Target, an RNA polymerase sigma-70 region 2 domain-containing protein from Spirochaetota (possibly a single domain of it): METSVMFILMAIIGWSNDDFEKLKNGDTAMLEKLYIDYKSNIFRFIFLKTRGNKELAEDIFSETFHSALSSVGTLKNNTNIRSWLIKIAHRRYIDFVRKNIRDEKINNMLIMTHTEYQEDTSPGIVIEQEKELAFNCAMENLKDMYKQVLTLKYIEKKSVLEISTIIMKNERETEGLLYRARNTLKKEIKSIMER

Starting binder, a nanobody numbered sequentially along its chain: QVQLVESGGGLVQAEGSLRLSCLVSGDPFFVFSIGWYRQAPGKQREFVARIILDRKISYADSVRGRFTISKDNSKKTLYLQMGSLQPEDTAVYYCRLRSLGDYWGQGTQVTVSS

Predicted complex (target, then binder):
Amino acid sequence: METSVMFILMAIIGWSNDDFEKLKNGDTAMLEKLYIDYKSNIFRFIFLKTRGNKELAEDIFSETFHSALSSVGTLKNNTNIRSWLIKIAHRRYIDFVRKNIRDEKINNMLIMTHTEYQEDTSPGIVIEQEKELAFNCAMENLKDMYKQVLTLKYIEKKSVLEISTIIMKNERETEGLLYRARNTLKKEIKSIMER
Amino acid sequence: QVQLVESGGGLVQAEGSLRLSCLVSGDPFFVFSIGWYRQAPGKQREFVARIILDRKISYADSVRGRFTISKDNSKKTLYLQMGSLQPEDTAVYYCRLRSLGDYWGQGTQVTVSS
């Protein structure tokens, strides 16, 4: 399966356009979903960044989600939510480093740390790879018809009308199959990642 | 360790009022959300009201306009002011706190007589 199509489909099944619109408007159920889906990933990133300083990690974690709430209105429908939260968390970490440098202004040894932003590949990359593995496993576990309609829609980019002709069903039935296939894939991914 | 203890439940007549309290003990360090859920006999537990980051409040449609959620950070206590109570509001009411962990209280019974 092509990697770019996988990311598009994962974004659709995890966070629909309607979910994004609700989140941008501050819907509390979607804010809960955001927190549940990403809290552990983000805390782990921050904890590693602060080299295990739990109290500092907790402060940055808190600031990250307060900042996220303040800026949800700027989200775009194709936003990778993890990357967006990581950027916020990294900015809050850099602000902490800069504050400490200013508080210790006679000591300039820390200036280089805020310019050494690196893509932290360990916990963030592992979690992205885990999502990719869960997606591939979930796709393989789907009923053949569900797999077929998702492949036709999102990999081969067929219209609902074209798909309905291929699977010999009407458009309403085809939309119903796509809806159920997406929801089943979502449930399977969630189940695999919670194991 | 974080613990949630509800109080203020009891028997009340229809159209009556009741205030539930939830005392938070321990240190959750960070509270993303805190709120109330309820479970009537034979039904699934359902959302009632929540506060997100001390900034966003929401209610289930069934209680909007009748219930008010609030908290007192100095007393570490969450409140649910319930007004215009109906028999359908009869349930065990649970306090829930989301931080890195997910914490529930043991519940308090609210019974609304017709």
């Amino acid at each position: 399966m092509e990697t770019s199509v996988m990311f598009i489909l994962m974004a659709i099944i995890g966070w629909s356009n309607d979910d994004f619109e609700k989140l941008k408007n501050g819907d509390t159920a979607m804010l809960e979903k955001l927190y549940i889906d990403y809290k552990s990933n983000i805390f782990r990133f921050i904890f590693l960044k602060t080299r295990g300083n739990k109290e500092l990690a907790e402060d940055i974690f808190s600031e990250t989600f307060h900042s996220a709430l303040s800026s949800v209105g700027t989200l775009k429908n194709n936003t990778n939510i993890r990357s967006w939260l990581i950027k916020i968390a990294h900015r809050r970490y850099i602000d902490f480093v800069r504050k400490n440098i200013r508080d210790e202004k006679i000591n300039n040894m820390l200036i280089m740390t805020h310019t050494e932003y690196q893509e932290d590949t360990s916990p963030g990359i592992v979690i992205e790879q885990e999502k990719e593995l869960a997606f591939n496993c979930a796709m393989e576990n789907l009923k053949d018809m569900y797999k077929q309609v998702l492949t036709l829609k999102y990999i081969e980019k067929k219209s609902v009308l074209e798909i309905s002709t291929i699977i010999m069903k009407n458009e309403r039935e085809t939309e119903g199959l796509l809806y159920r296939a997406r929801n089943t894939l979502k449930k399977e991914i969630k189940s695999i990642m919670e194991r | 360790q974080v613990q949630l203890v509800e109080s203020g439940g009891g028997l009340v007549q229809a159209e009556g009022s009741l205030r539930l309290s939830c005392l938070v003990s321990g240190d959750p360090f960070f509270v993303f959300s805190i709120g109330w859920y309820r479970q009537a006999p034979g039904k699934q537990r359902e959302f009632v009201a929540r506060i997100i980051l001390d900034r966003k409040i929401s209610y289930a449609d069934s209680v909007r306009g009748r219930f008010t959620i609030s908290k007192d950070n100095s007393k570490k206590t969450l409140y649910l002011q319930m007004g215009s109570l109906q028999p359908e509001d009869t349930a065990v009411y649970y306090c829930r706190l989301r931080s890195l962990g997910d914490y529930w209280g043991q519940g308090t019974q609210v019974t609304v007589s017709s």

The site is mostly helical. The target offers hydrophobic and aromatic side chains, including L31, Y35, F43, F61, F65 and L69, alongside polar T28 and charged E32 and K39. All structures and binding changes here are computed, and none is confirmed by measurement. Each variant is made from the incumbent, the best design so far, and compared with it.

## Variant 1: F32W

Binder F32, in CDR1, lies against target L31, Y35 and F65. Is binding worse or better with F32W?

Prediction: Better, and the edit is kept. Tryptophan retains those contacts and adds a hydrogen bond to target E32. Its ring NH, which phenylalanine lacks, probably explains the gain.

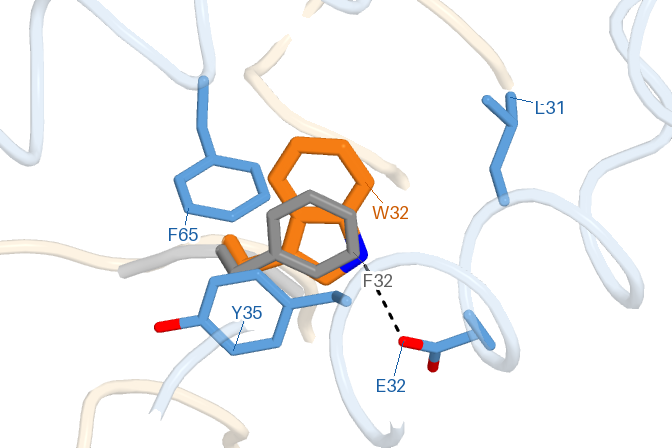
F32W beside target L31, E32, Y35 and F65, with the old side chain gray, the new one orange and target residues blue. In every panel, a dashed line is a polar contact in that particular model; the description keeps to bonds found in a majority of the models.

## Variant 2: S99I

Binder S99, in CDR3, hydrogen-bonds through its backbone to target Y35. Is S99I affinity-enhancing, affinity-reducing or neutral?

Prediction: Affinity-reducing, so serine stays. The backbone bond survives, and the contacts do not explain the loss.

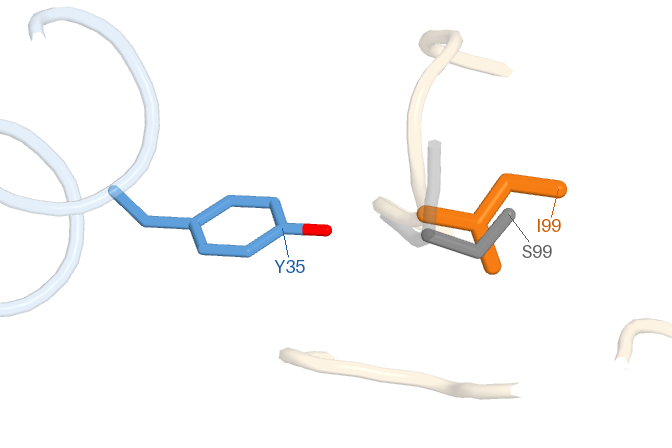
S99I beside target Y35.

## Variant 3: F29L

Binder F29, in CDR1, rests on target E58. Is the F29L variant a poorer binder than the incumbent?

Prediction: Yes, far poorer. Leucine still touches target E58, and binder K56 gains contact with target L31. Ring size or shape may matter, though the contacts give no clear cause.

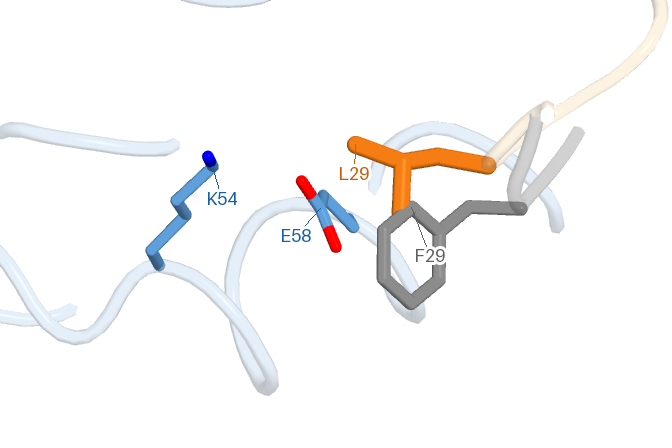
F29L near target K54 and E58.

## Variant 4: S33G

Binder S33, in CDR1, hydrogen-bonds to target E32. Does S33G weaken or strengthen binding?

Prediction: It weakens binding. Glycine makes no steady contact, and binder W32 also loses its bond to target E32. The serine hydroxyl seems to support a small polar network.

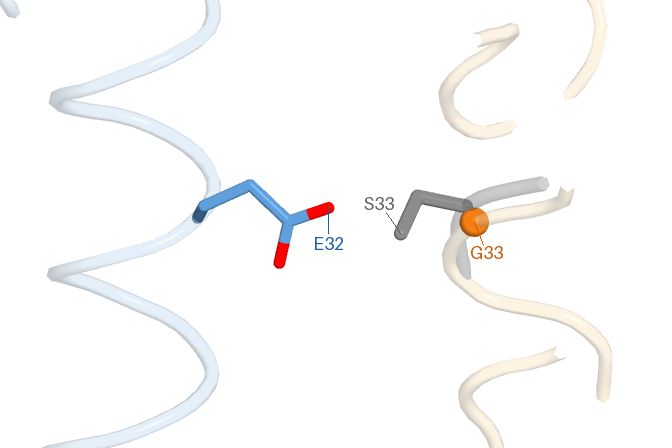
S33G beside target E32.

## Variant 5: L53R/G101K

Binder L53, in CDR2, sits against target H66 and L69, while binder G101, in CDR3, grazes target K39. Does L53R/G101K enhance affinity, reduce it or leave it alone?

Prediction: It greatly reduces affinity, and no reliable pose emerges. Arginine may suit the leucine's niche poorly, or lysine may repel target K39; the effects cannot be separated.

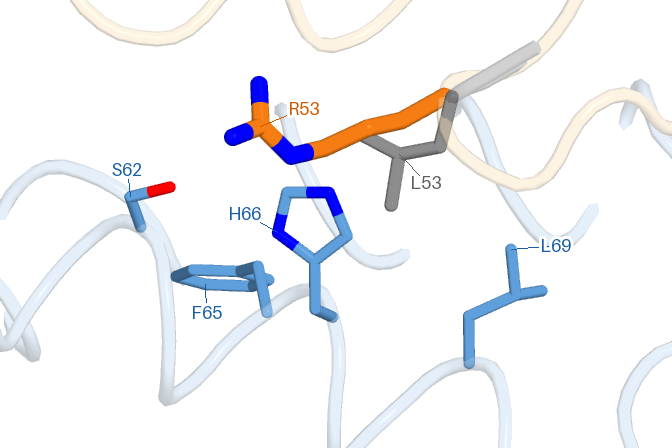
L53R laid onto the earlier design's pose, with target S62, F65, H66 and L69.

## Variant 6: K56L/L100F

Binder K56, in CDR2, brushes target G26, T28, L31 and L69. Binder L100, in CDR3, touches target F43 and F61, and its backbone bonds to target K39. Does K56L/L100F make a poorer binder?

Prediction: No, a better one, and both edits carry forward. Binder L56 settles against target L69. Binder F100 keeps the old contacts and adds packing with target K39, S40, P123 and G124. Broader packing probably helps, but neither edit can be credited alone.

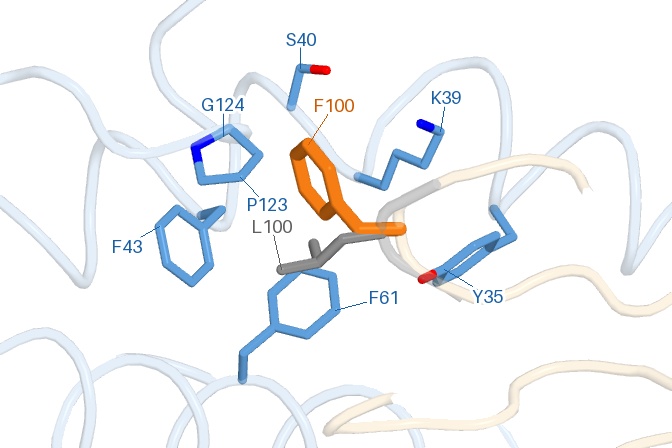
L100F among target Y35, K39, S40, F43, F61, P123 and G124.

## Variant 7: W32F

Binder W32 touches target L31, Y35 and F65 and bonds to target E32. Is binding worse or better with W32F?

Prediction: Worse, so tryptophan stays. Phenylalanine keeps the packing but loses the hydrogen bond, the likely cost. Binder I52 also leaves target L31, while binder L56 reaches target T28.

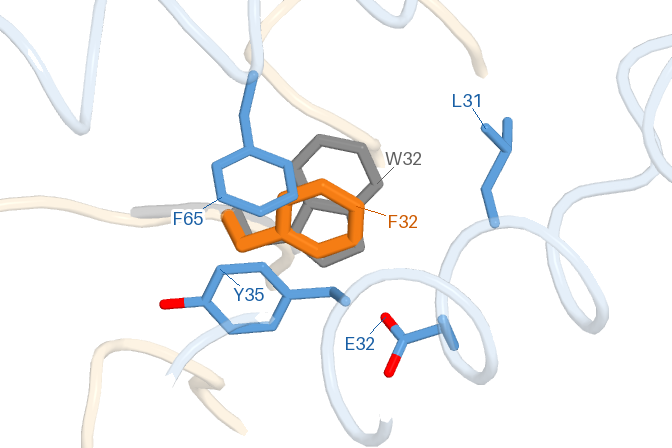
W32F beside target L31, E32, Y35 and F65.

## Variant 8: R50Y/R98I

Binder R50 (CDR2) and R98 (CDR3) both form salt bridges with target E32. The first also hydrogen-bonds to target T28, and the second lies along target Y35 and I36. Is R50Y/R98I affinity-enhancing, affinity-reducing or neutral?

Prediction: Affinity-reducing. Tyrosine touches target T28 and bonds to its backbone; isoleucine touches target E32 and Y35. Target E32 loses both salt bridges and its bond to binder S33, plausibly too many polar partners at once.

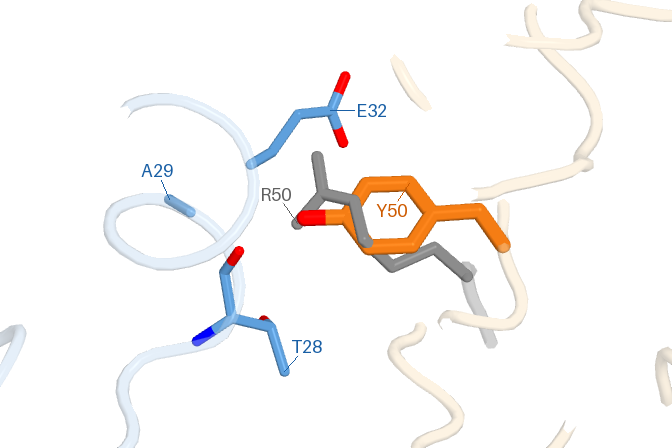
R50Y beside target T28, A29 and E32.

## Variant 9: I52T

Binder I52, in CDR2, contacts target T28 and L31. Is the I52T variant a poorer binder than the incumbent?

Prediction: Yes, far poorer, with no dependable placement on the target. Threonine is similarly branched but smaller and polar, suggesting that this position needs hydrophobic bulk.

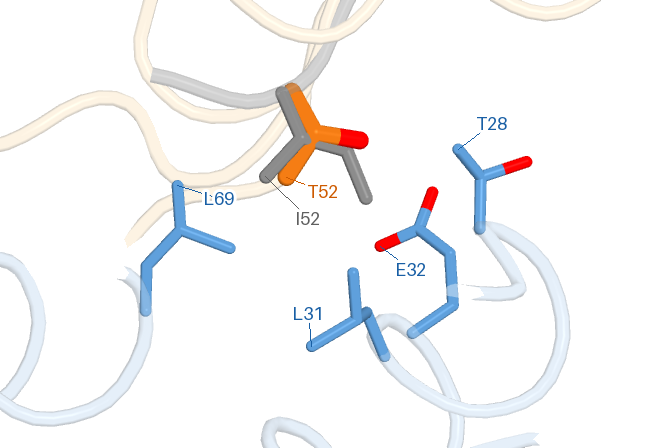
I52T laid onto the earlier design's pose, with target T28, L31, E32 and L69.

## Variant 10: R50F

Binder R50 hydrogen-bonds to target T28 and pairs with the charge of target E32. Is binding worse or better with R50F?

Prediction: Worse. The ring touches both residues but makes neither polar interaction, so packing alone appears insufficient.

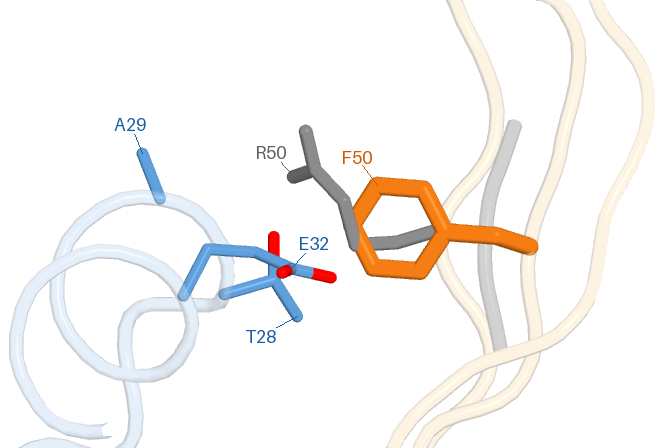
R50F beside target T28, A29 and E32.

## Variant 11: W32S

Binder W32 covers target L31, Y35 and F65 while bonding to target E32. Does W32S raise affinity, lower it or leave it unchanged?

Prediction: It lowers affinity sharply, leaving no trustworthy pose. Serine can donate a hydrogen bond but is probably too small to cover this hydrophobic patch.

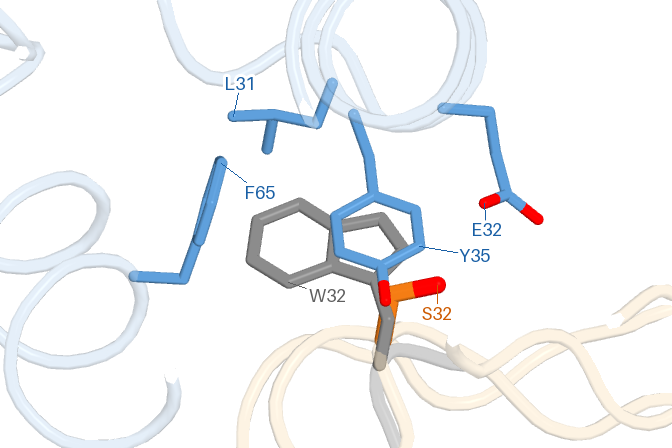
W32S laid onto the earlier design's pose, with target L31, E32, Y35 and F65.

## Variant 12: R50H

Binder R50 holds target T28 by a hydrogen bond and target E32 by a salt bridge. Does R50H make a poorer binder?

Prediction: Yes, a poorer one. Histidine touches and hydrogen-bonds to both, but forms no salt bridge. Since it is shorter and usually uncharged, arginine's reach and charge probably matter.

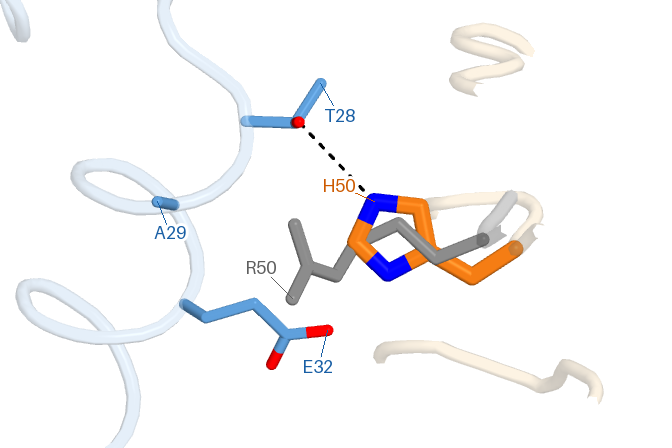
R50H beside target T28, A29 and E32.

## Variant 13: R98L

Binder R98 lies along target E32, Y35 and I36, forming a salt bridge with the glutamate. Is binding worse or better with R98L?

Prediction: Better, making this the new incumbent. Leucine keeps the packing, while binder R96 gains a salt bridge with target E32 and binder S33 now packs there too. Binder W32 switches its hydrogen bond from target E32 to the backbone of target L31, a residue binder I52 no longer touches. Position 98 apparently can be nonpolar when other arginines satisfy the charge.

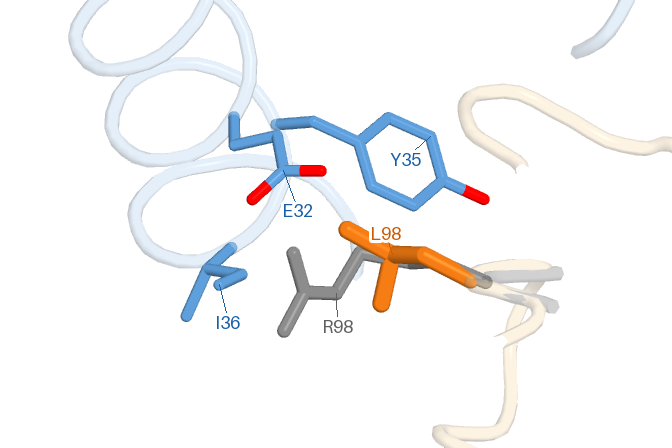
R98L beside target E32, Y35 and I36.

## Variant 14: R50L/L53A

Binder R50 engages target T28 and E32, and binder L53 meets target H66 and L69. Is R50L/L53A affinity-enhancing, affinity-reducing or neutral?

Prediction: Strongly affinity-reducing. Leucine only grazes target E32, and alanine scarcely reaches target S62 and H66. Binder S33 loses packing with target E32, as does binder F100 with target K39 and F61. Together, the shorter side chains seem to loosen the wider interface.

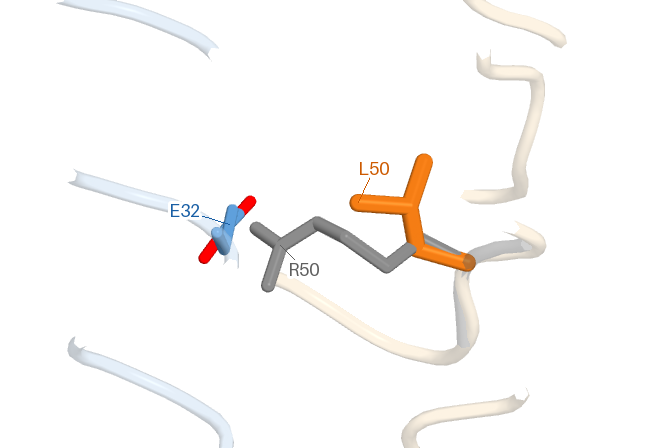
R50L beside target E32, with the old binder laid onto the new pose.

## Variant 15: W32F

Binder W32 still covers target L31, Y35 and F65, but now bonds to the backbone of target L31. Does W32F make a poorer binder than this incumbent?

Prediction: No, a roughly equivalent one, and tryptophan stays. Phenylalanine keeps the packing and also touches target E32. Tryptophan's earlier advantage may have depended on its bond to that glutamate, absent since R98L.

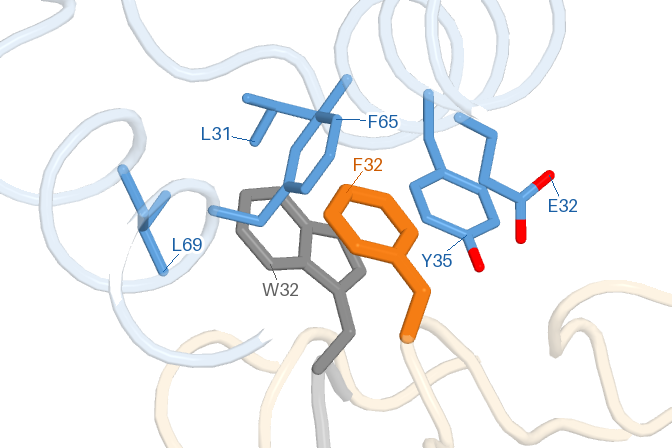
W32F beside target L31, E32, Y35, F65 and L69.

## Variant 16: R96K/S99T

In CDR3, binder R96 forms a salt bridge with target E32, and the backbone of binder S99 bonds to target Y35. Is binding worse or better with R96K/S99T?

Prediction: Far worse. Lysine finds no steady contact, threonine's backbone bonds to target K39, and the pose shifts. Binder F29 leaves target E58 and F61, binder S33 replaces binder F30 against target Y35, and binder I52 meets target E32. The lost salt bridge could be responsible, as could branching near the backbone at 99, shared with S99I.

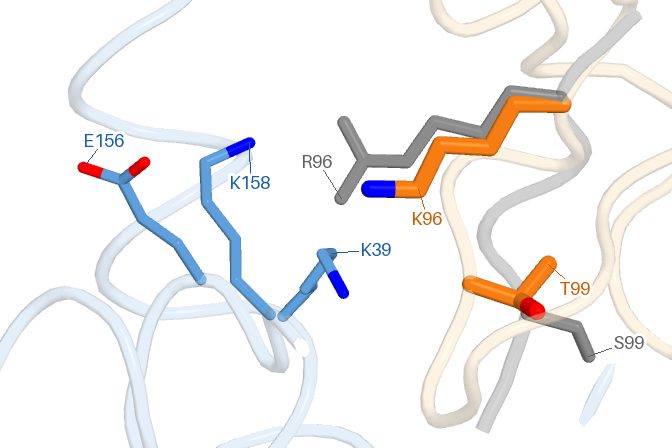
R96K/S99T with target K39, E156 and K158, the old binder laid onto the new pose.

## Variant 17: R55L

Binder R55, in CDR2, hydrogen-bonds to target H66 and S70 and rests on target L69. Does R55L enhance affinity, reduce it or prove neutral?

Prediction: About neutral, so arginine stays. Leucine keeps only the contact with target L69, while binder F30 gains one with target H66. The lost bonds may be worth little, or the new packing may offset them.

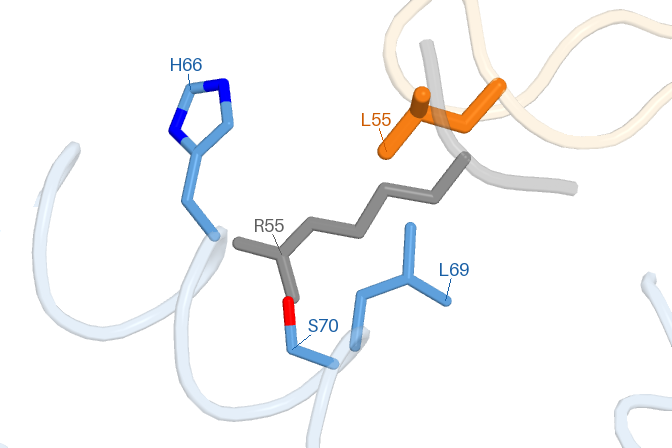
R55L beside target H66, L69 and S70.

## Variant 18: L56V

In the incumbent, binder L56 only skims target G26, T28, L31 and L69. Is the L56V variant a poorer binder?

Prediction: No, about equivalent, and leucine stays. Valine nestles against target T28 and L69, and binder I52 regains target L31. Either aliphatic side chain seems to fit.

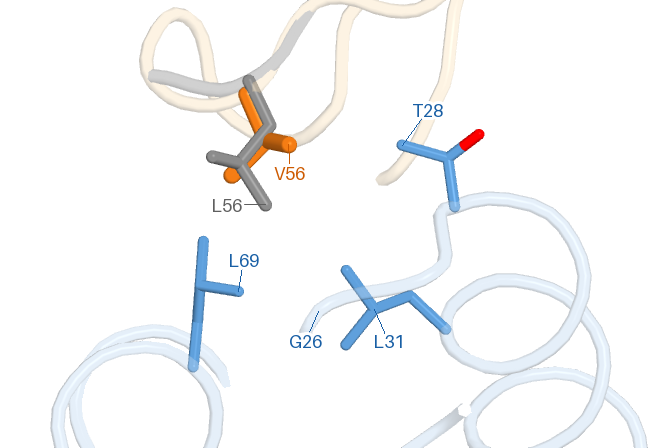
L56V beside target G26, T28, L31 and L69.

## The resulting design

The best design is variant 13, carrying F32W/K56L/R98L/L100F. It is predicted to bind far better than the start, with a confidently modelled interface.

Final sequence: QVQLVESGGGLVQAEGSLRLSCLVSGDPFFVWSIGWYRQAPGKQREFVARIILDRLISYADSVRGRFTISKDNSKKTLYLQMGSLQPEDTAVYYCRLLSFGDYWGQGTQVTVSS

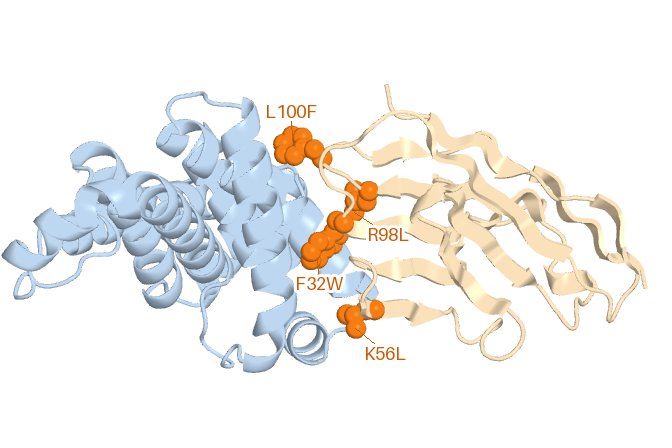
The whole final complex, with the target pale blue, the binder pale orange and side chains that differ from the start as orange spheres.

## What this target wants

The predictions favor aromatic binder residues along the target's helices: tryptophan at 32 over target L31, Y35 and F65 (phenylalanine matches it once R98L is present), and phenylalanine at 29 by target E58 and F61. Phenylalanine at 100, over target F43 and F61, is favored together with leucine at 56. Aliphatic side chains suit binder positions 52 and 98, and probably 53.

Around target T28 and E32, they favor a polar network of binder R50, S33 and probably R96. Binder positions 55 and 56 tolerate some change.

The predictions argue against shrinking binder 29, putting smaller polar residues at 32 or 52, removing the hydroxyl at 33 or the charge at 50, and placing isoleucine at 99.